Engineer: The target is the sulfurtransferase TusE from Yersinia pestis: MLEFEGRIIDTDAQGYLKNSTDWSEALAPVLAEQEGITLTEPHWEVVRFVRAFYQEFNTSPAIRMLVKAMAQKYGEEKGNSRYLYRLFPKGPAKQATKIAGLPKPVKCI

The starting nanobody, numbered sequentially rather than by an antibody scheme, is: QVQLVESGGGMVQPGGSLRLSCAASGFTSDNNLSSWVRRAPGKGPEWVSVIFSDGRTTSYADSVEGRFTISRDNAKNTLYLQMNSLKPEDTALYYCARMDLGPGGYPSYWGQGTQVTVSS

Here is the predicted structure of the unmutated complex.
């Protein structure tokens, strides 16, 4: 669990929110700090896609889907694994999902 | 103005095949992520498959991989799902969905669904 704005936010041992309705844009930087990441606009581009994807499909995108989507939306310079791992060194799909306040995926697509 | 219309559902015995279609109209760009999502009785939505606008970048749920094939024809604005080796657990209302990848946000569009029933 973590403390945010005077409230206790439930997280599992791996840092995933237990209750996705606790997420806010103000909470996202706090979740990122726990991952060793300072959120920047490039990170937000990825986080926003992951949230939209989850809202659409009730699951999180795997790295291959994430790469393709970023390439189609922002171009090859931002749509490749090297770029995404630079933003999220411990795994773009995993870290972006966690920072987006979404459940730990059982199976990603 | 914009519309997605599914067709091709029906009743089939286990082991049978069906081909679903989704006709899109009113959209001004093909830069999108298109998908099939299903809702079985008493369950929430379950994604089935997704395809990007290049017609080649695809992904499938483990439960359907090897049996289902997603495809799209951008010239006809139509999305397809070929379903082979159908099982009773594939029984569901199948929705066509589309999420635009253009500038700005990620607007999402859904059809009304087409029923697939797999039963002896």
């Amino acid at each position: 669990m973590l403390e945010f704005e005077g409230r206790i936010i439930d997280t599992d041992a791996q840092g995933y929110l237990k209750n996705s309705t606790d997420w806010s844009e103000a909470l996202a930087p706090v979740l990122a700090e726990q991952e060793g990441i300072t959120l920047t606009e490039p990170h937000w581009e990825v986080v926003r896609f992951v949230r939209a994807f989850y809202q659409e499909f009730n699951t999180s995108p795997a790295i291959r889907m994430l790469v393709k989507a970023m390439a189609q939306k922002y171009g090859e310079e931002k749509g490749n694994s090297r770029y995404l791992y630079r933003l999220f060194p411990k795994g773009p799909a995993k870290q972006a999902t966690k920072i987006a306040g979404l459940p730990k995926p059982v199976k990603c697509i | 103005q914009v519309q997605l219309v599914e067709s091709g559902g029906g009743m089939v015995q286990p082991g049978g095949s069906l081909r679903l279609s989704c006709a899109a109209s009113g959209f001004t760009s093909d830069n999108n992520l298109s998908s099939w999502v299903r809702r079985a009785p008493g369950k929430g939505p379950e994604w089935v498959s997704v395809i990007f606008s290049d017609g080649r970048t695809t992904s499938y749920a483990d439960s359907v991989e090897g049996r289902f094939t997603i495809s799209r024809d951008n010239a006809k604005n139509t999305l397809y799902l070929q379903m082979n080796s159908l099982k009773p657990e594939d029984t569901a209302l199948y929705y066509c969905a589309r999420m635009d990848l253009g500038p700005g946000g990620y607007p999402s569009y859904w059809g009304q669904g087409t029923q697939v029933t797999v039963s002896s």

Analyst: All structures and changes in binding here are computed predictions, not measurements.

Engineer: What happens to binding if we go with S108K and Y109N in the binder's CDR3?

Analyst: It is predicted to get slightly weaker, so the parent sequence stays. Binder S108 hydrogen-bonds to target E56, whereas the lysine lies against target Q55 and forms no salt bridge. Binder position 109 goes from having no steady contact to grazing E56. Either mutation could be responsible.

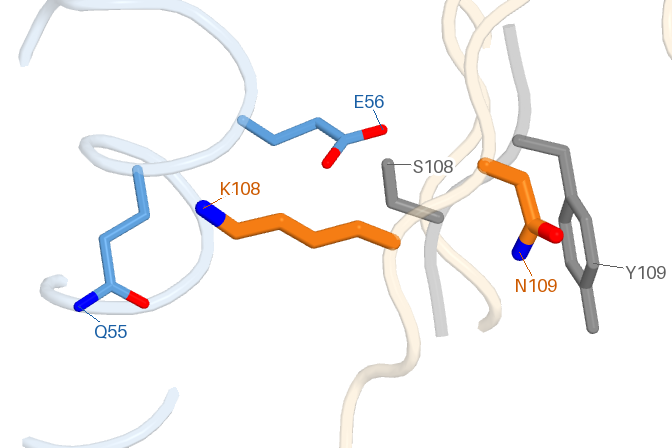
S108K and Y109N, with old side chains in gray, new ones in orange, and target Q55 and E56 in blue. The close-ups each come from a single predicted structure, whose polar contacts are dashed; only those that persist from model to model count as bonds in the text.

Engineer: Up, down, or flat: binding after Y106L in CDR3?

Analyst: Flat, in the prediction, so tyrosine stays. Leucine keeps the ring's contacts with target F49, A52 and K73 but loses R48. A smaller hydrophobic side chain apparently covers enough of this patch.

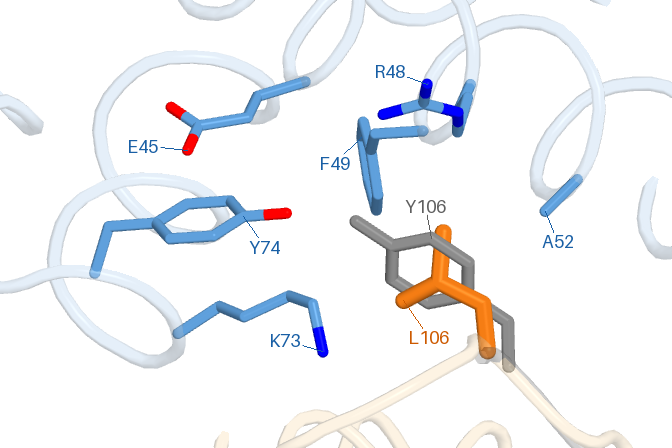
Y106L beside target R48, F49, A52 and K73.

Engineer: Predict the consequence of F52Y in CDR2 for target engagement.

Analyst: Probably weaker engagement, so it is dropped. Both rings rest on target M65, K68, A69 and Q72, and tyrosine adds a hydrogen bond to the M65 backbone. That bond may not repay the cost of taking a hydroxyl out of water.

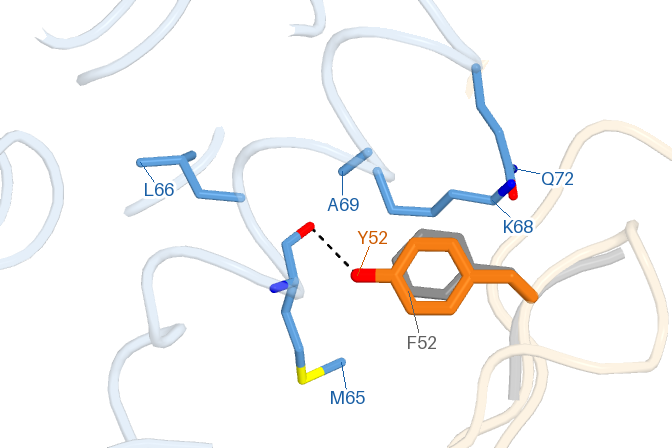
F52Y beside target M65, K68, A69 and Q72.

Engineer: Is F52L expected to be affinity-enhancing or affinity-reducing?

Analyst: Expected to be slightly enhancing, and it joins the parent sequence. Leucine keeps target M65, K68 and A69 while letting go of Q72. Nearby, binder V50 gains contact with target F57, and binder T57 with target M65, although binder D54 loses its salt bridge to K68. The smaller side chain may let CDR2 settle more snugly.

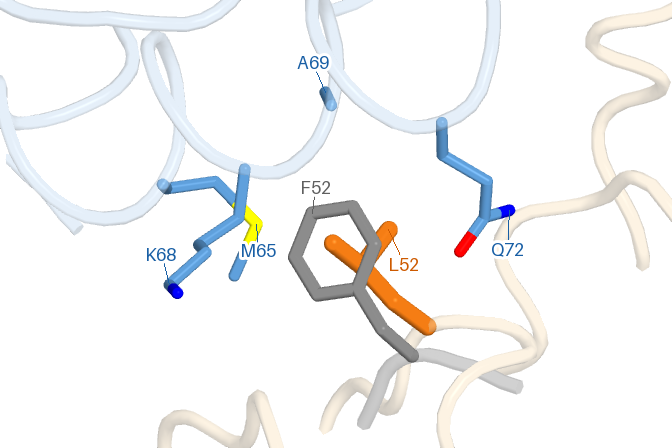
F52L with target M65, K68, A69 and Q72.

Engineer: Does L33F in CDR1, with G102W in CDR3, reduce the binder's affinity?

Analyst: Yes, predicted affinity falls sharply, and neither is kept. Phenylalanine retains leucine's contacts with target F49, F53 and F57 and adds A69 and Q72. Tryptophan only preserves glycine's backbone hydrogen bond to target K73. The added bulk may strain the loops, but this trial cannot say which mutation matters.

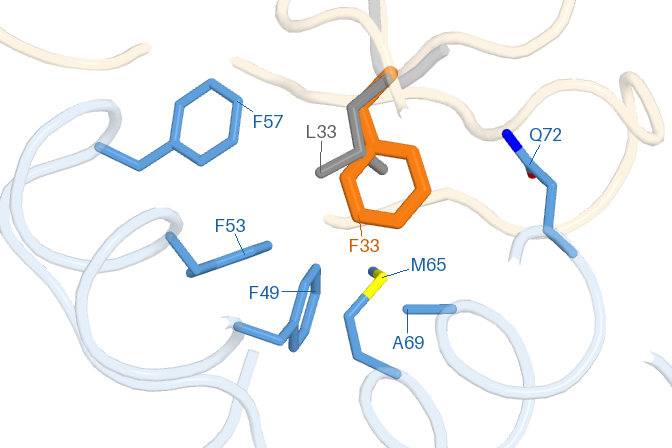
L33F among target F49, F53, F57, A69 and Q72.

Engineer: What happens to binding with L52I in CDR2 and L101E in CDR3?

Analyst: It is predicted to get far weaker, so both are discarded. In the parent sequence, binder L52 touches target M65, K68 and A69, while binder L101 touches target F49 and Q72 and makes a backbone hydrogen bond to K73. The mutant cannot be placed reliably, so its contacts are unknown. A charge beside F49 could be costly, as could isoleucine's branching near the backbone.

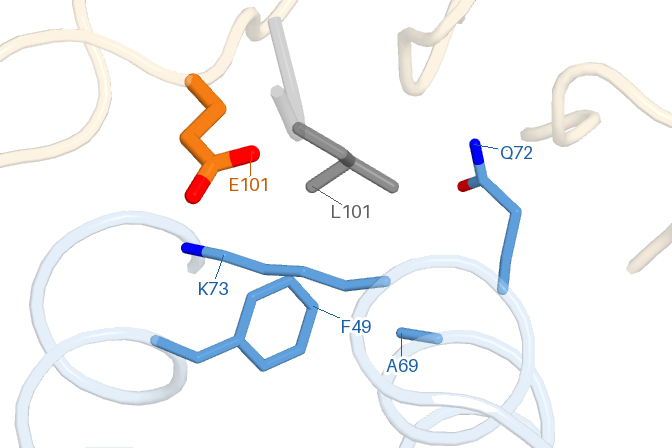
L101E with target F49, A69, Q72 and K73.

Engineer: Up, down, or flat after Y106F in CDR3?

Analyst: Down, by prediction, so tyrosine remains. Phenylalanine touches the same target residues, R48, F49, A52 and K73, while binder L33 loses target F57 and binder L52 loses target A69. The missing hydroxyl alone is a poor explanation, since leucine also lacks it and is tolerated.

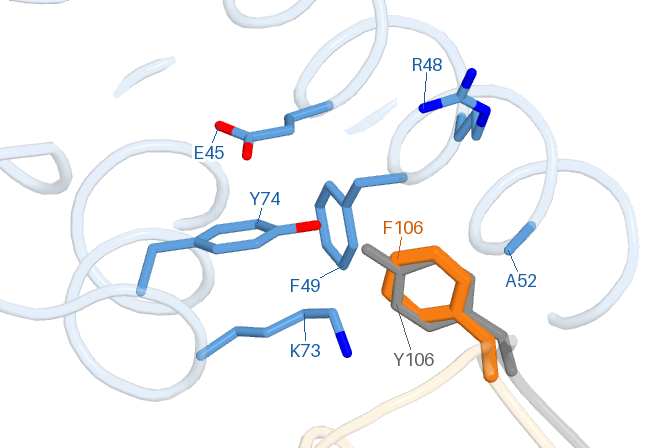
Y106F beside target R48, F49, A52 and K73.

Engineer: Predict what T58A in CDR2 and S108A in CDR3 do to engagement.

Analyst: Probably no change, and the parent sequence stands. Binder position 58 loses its backbone hydrogen bond to target R64 and just brushes M65. Binder position 108 trades its hydrogen bond to target E56 for simple packing. New contacts elsewhere, such as binder T57 against R64, may offset the losses.

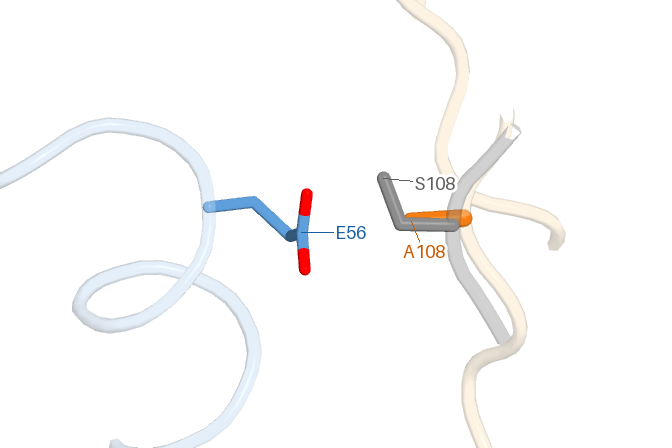
S108A next to target E56.

Engineer: Should L33W with S35V, both in CDR1, enhance or reduce affinity?

Analyst: They are expected to do neither, and are not carried forward. Compared with leucine, tryptophan keeps target F49 and F53, loses F57, reaches M65 and A69, and hydrogen-bonds to Q72. Valine touches target F57 as serine does. A large residue can therefore fit at binder position 33, at least in this pairing, without an evident benefit.

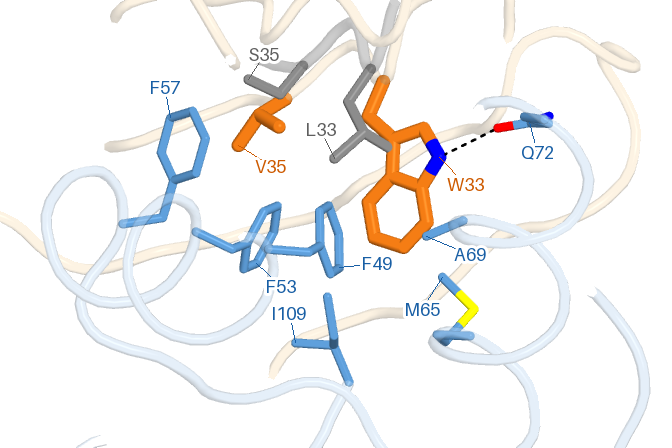
L33W and S35V among target F49, F53, F57, M65, A69 and Q72.

Engineer: Do L33I in CDR1 and M99L in CDR3 reduce affinity?

Analyst: No, predicted affinity increases, and both enter the parent sequence. Isoleucine keeps leucine's contacts with target F49, F53 and F57. At binder position 99, methionine touches target F49, A52, F53 and E56, but leucine touches only E56. The contacts don't explain the gain. Less flexible side chains may cost less to fix in place, though neither mutation is tested alone.

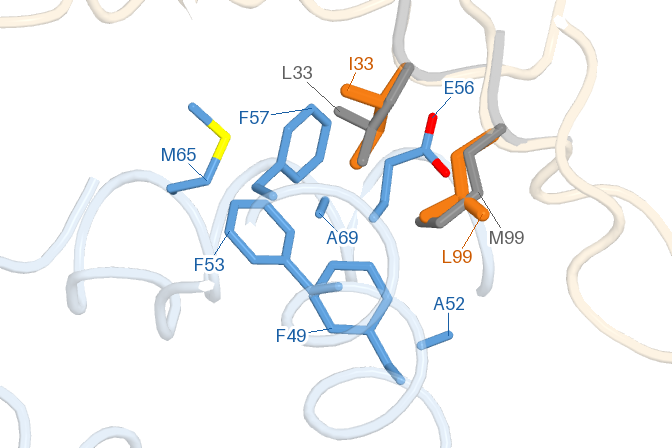
L33I and M99L with target F49, A52, F53, E56 and F57.

Engineer: What happens to binding if we try N31K and N32Y in CDR1?

Analyst: Nothing really; it is modelled as roughly unchanged, and the pair is set aside. Both asparagines hydrogen-bond to target Q72, binder N32 through its backbone. Lysine only skims target Q72 and K73, and tyrosine finds no lasting partner, so those bonds seem dispensable.

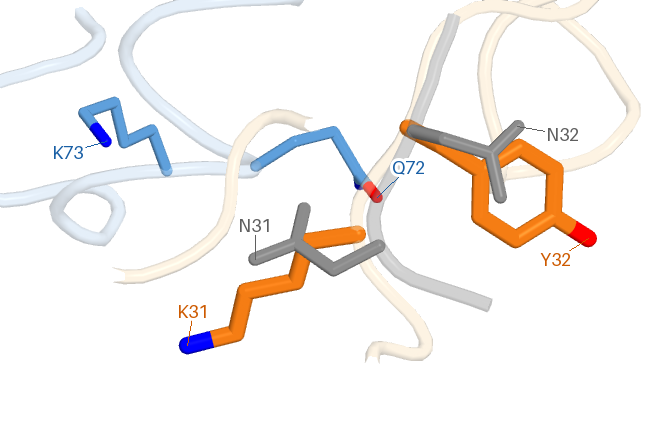
N31K and N32Y near target Q72 and K73.

Engineer: Up, down, or flat: binding after T57D and T58Y in CDR2?

Analyst: Down, as computed, so both threonines stay. Aspartate gains a salt bridge to target R64 and still touches K68, but loses threonine's contact with M65. Tyrosine keeps the backbone hydrogen bond to R64. Partly burying a charge may cost more than the bridge returns, though the tyrosine could also contribute.

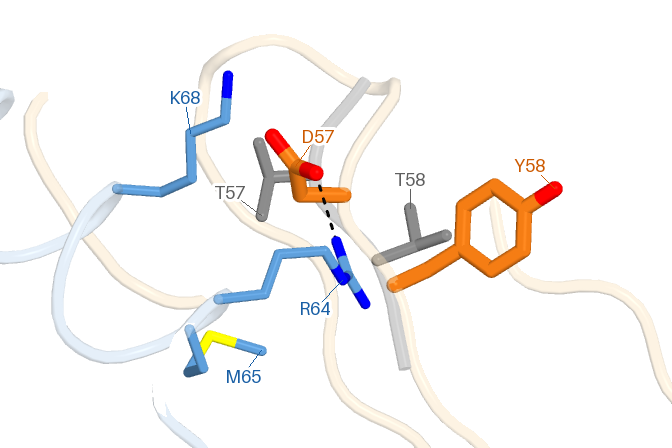
T57D and T58Y beside target R64, M65 and K68.

Engineer: Predict the consequence of S53Q and S59F, also in CDR2.

Analyst: Probably weaker engagement, so neither is adopted. Glutamine keeps the packing and backbone bond to target Q72 but loses serine's side-chain hydrogen bond. Phenylalanine presses on target R64, M65 and I109, which binder S59 only grazes. Meanwhile binder I33 loses target F53 and binder L52 loses target A69, suggesting that the new bulk disturbs existing packing.

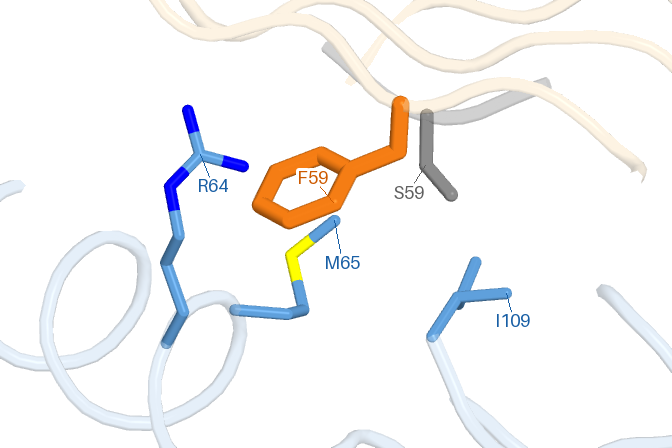
S59F with target R64, M65 and I109.

Engineer: Is S35Y in CDR1 with S108H in CDR3 expected to enhance or reduce affinity?

Analyst: Expected to reduce it, so both serines remain. Tyrosine keeps the contact with target F57 and adds a hydrogen bond to target E56. Histidine preserves serine's bond to E56, and both rings lean on that glutamate. No lost contact explains the decline, though crowding is possible.

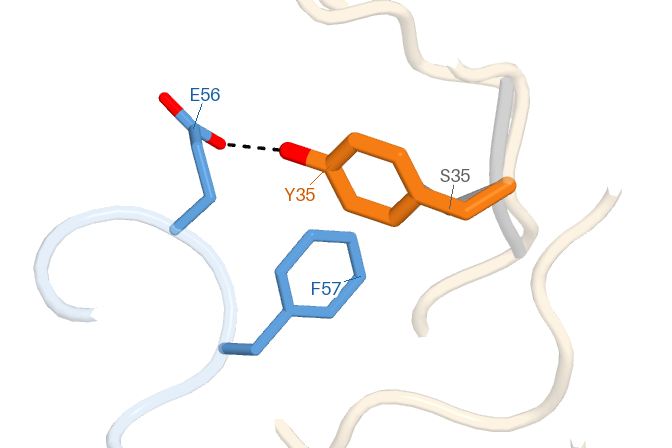
S35Y beside target E56 and F57.

Engineer: Does S108G in CDR3 reduce the binder's affinity?

Analyst: No, predicted affinity seems steady, and the parent sequence is unchanged. Glycine gives up the hydrogen bond to target E56 and hardly reaches it, so that bond appears nonessential here. A new backbone hydrogen bond from binder framework residue P45 to target N58 may compensate.

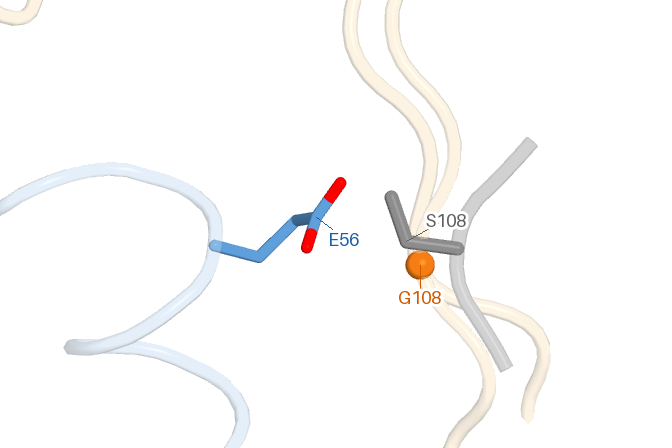
S108G near target E56.

Engineer: What happens to binding with N31K in CDR1 and T58I in CDR2?

Analyst: It is predicted to improve slightly, and both join the parent sequence. Lysine lies against target Q72 in place of asparagine's hydrogen bond, while isoleucine loses the backbone bond to target R64 and only brushes it. Binder I33 gains target M65, binder T57 gains R64, and binder L52 shifts from M65 to Q72. This repacking may be the benefit, but neither mutation is isolated, and N31K gives no gain when paired with N32Y.

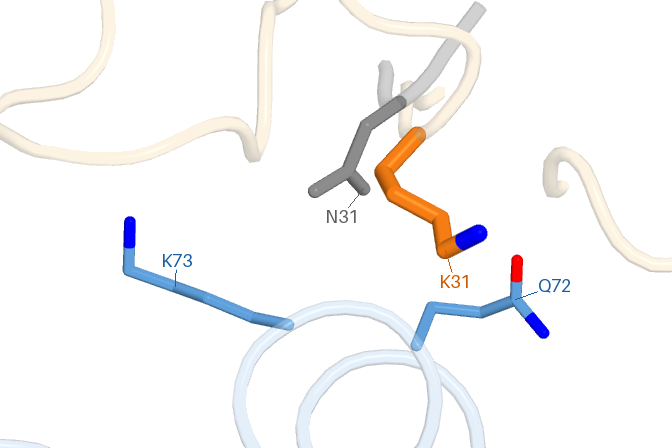
N31K beside target Q72 and K73.

Engineer: Up, down, or flat after G105P and Y106F in CDR3?

Analyst: Flat, as modelled, so neither is kept. Proline, like glycine, scarcely meets target K73, and phenylalanine retains tyrosine's contacts with target R48, F49, A52 and K73. Y106F alone is unfavorable in an earlier trial, so its effect may depend on the proline or on the changed parent sequence.

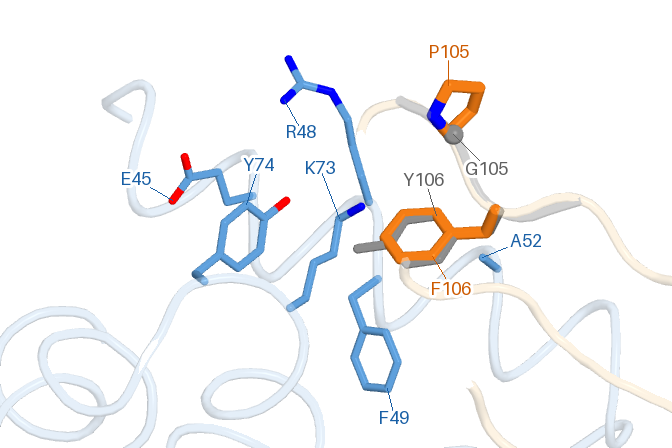
Y106F and G105P with target R48, F49, A52 and K73.

Engineer: Predict the consequence of S108A on its own.

Analyst: Probably weaker engagement, so serine stays. Alanine loses the hydrogen bond to target E56, while binder I33, S35 and T57 lose target M65, F57 and R64, respectively. Glycine, and alanine paired with T58A, are tolerated in earlier parent sequences, so this wider loosening may matter more than the bond itself.

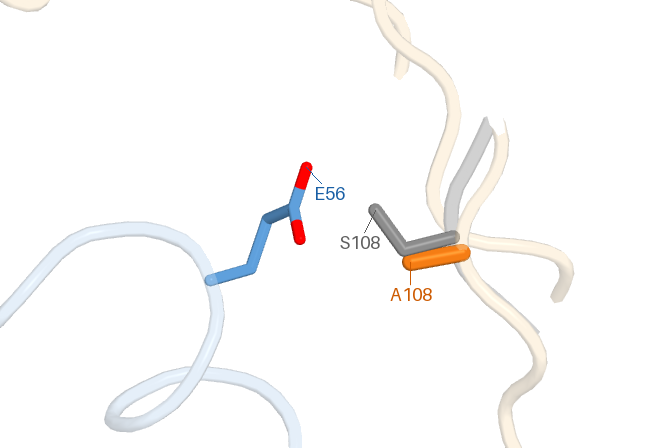
S108A near target E56.

Engineer: Are S34D in CDR1 and G105P in CDR3 expected to be enhancing or reducing?

Analyst: Expected to be neither, and they are left out. Binder position 34 has no stable target contact before or after, and position 105 stays at the fringe of target K73. Having so little contact may be why they tolerate these changes.

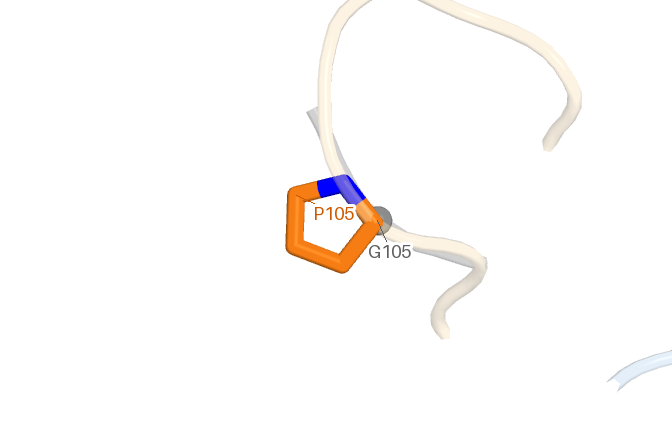
G105P, with no target residue close enough to be drawn.

Engineer: Which design comes out best overall?

Analyst: The one carrying N31K, L33I, F52L, T58I and M99L. It is predicted to bind far better than the start, with a confidently modelled interface.

Its sequence is: QVQLVESGGGMVQPGGSLRLSCAASGFTSDKNISSWVRRAPGKGPEWVSVILSDGRTISYADSVEGRFTISRDNAKNTLYLQMNSLKPEDTALYYCARLDLGPGGYPSYWGQGTQVTVSS

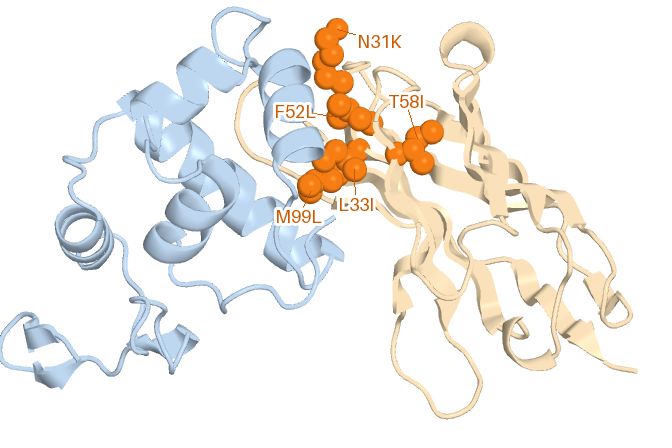
The final complex, with the target in pale blue, the binder in pale orange and side chains that differ from the start as orange spheres.

Engineer: What does this target want from a binder?

Analyst: The predictions favor medium-sized aliphatic side chains against its helices. Binder I33 meets target F49, F53, F57 and M65; binder L52 meets target K68, A69 and Q72; and binder L101 meets F49 and A69. Binder L99 rests on target E56. Binder Y106 covers target R48, F49, A52 and K73, with leucine tolerated in its place.

Around that core, they favor small polar residues: binder S35 against target F57, binder T57 against target R64, M65 and K68, and binder S53, S59 and S108 hydrogen-bonding to target Q72, the I109 backbone and E56, respectively. The binder's backbone at L101, G102 and G104 holds target K73. From the framework, W47 touches target I109 and D62 forms a salt bridge with target K107.

The predictions disfavor tyrosine at binder position 52, the paired enlargements of those serines and, most strongly, L33F with G102W and L52I with L101E. An added hydrogen bond, salt bridge or aromatic contact is not enough by itself to improve predicted binding, and a comfortable hydrophobic fit appears to count for more.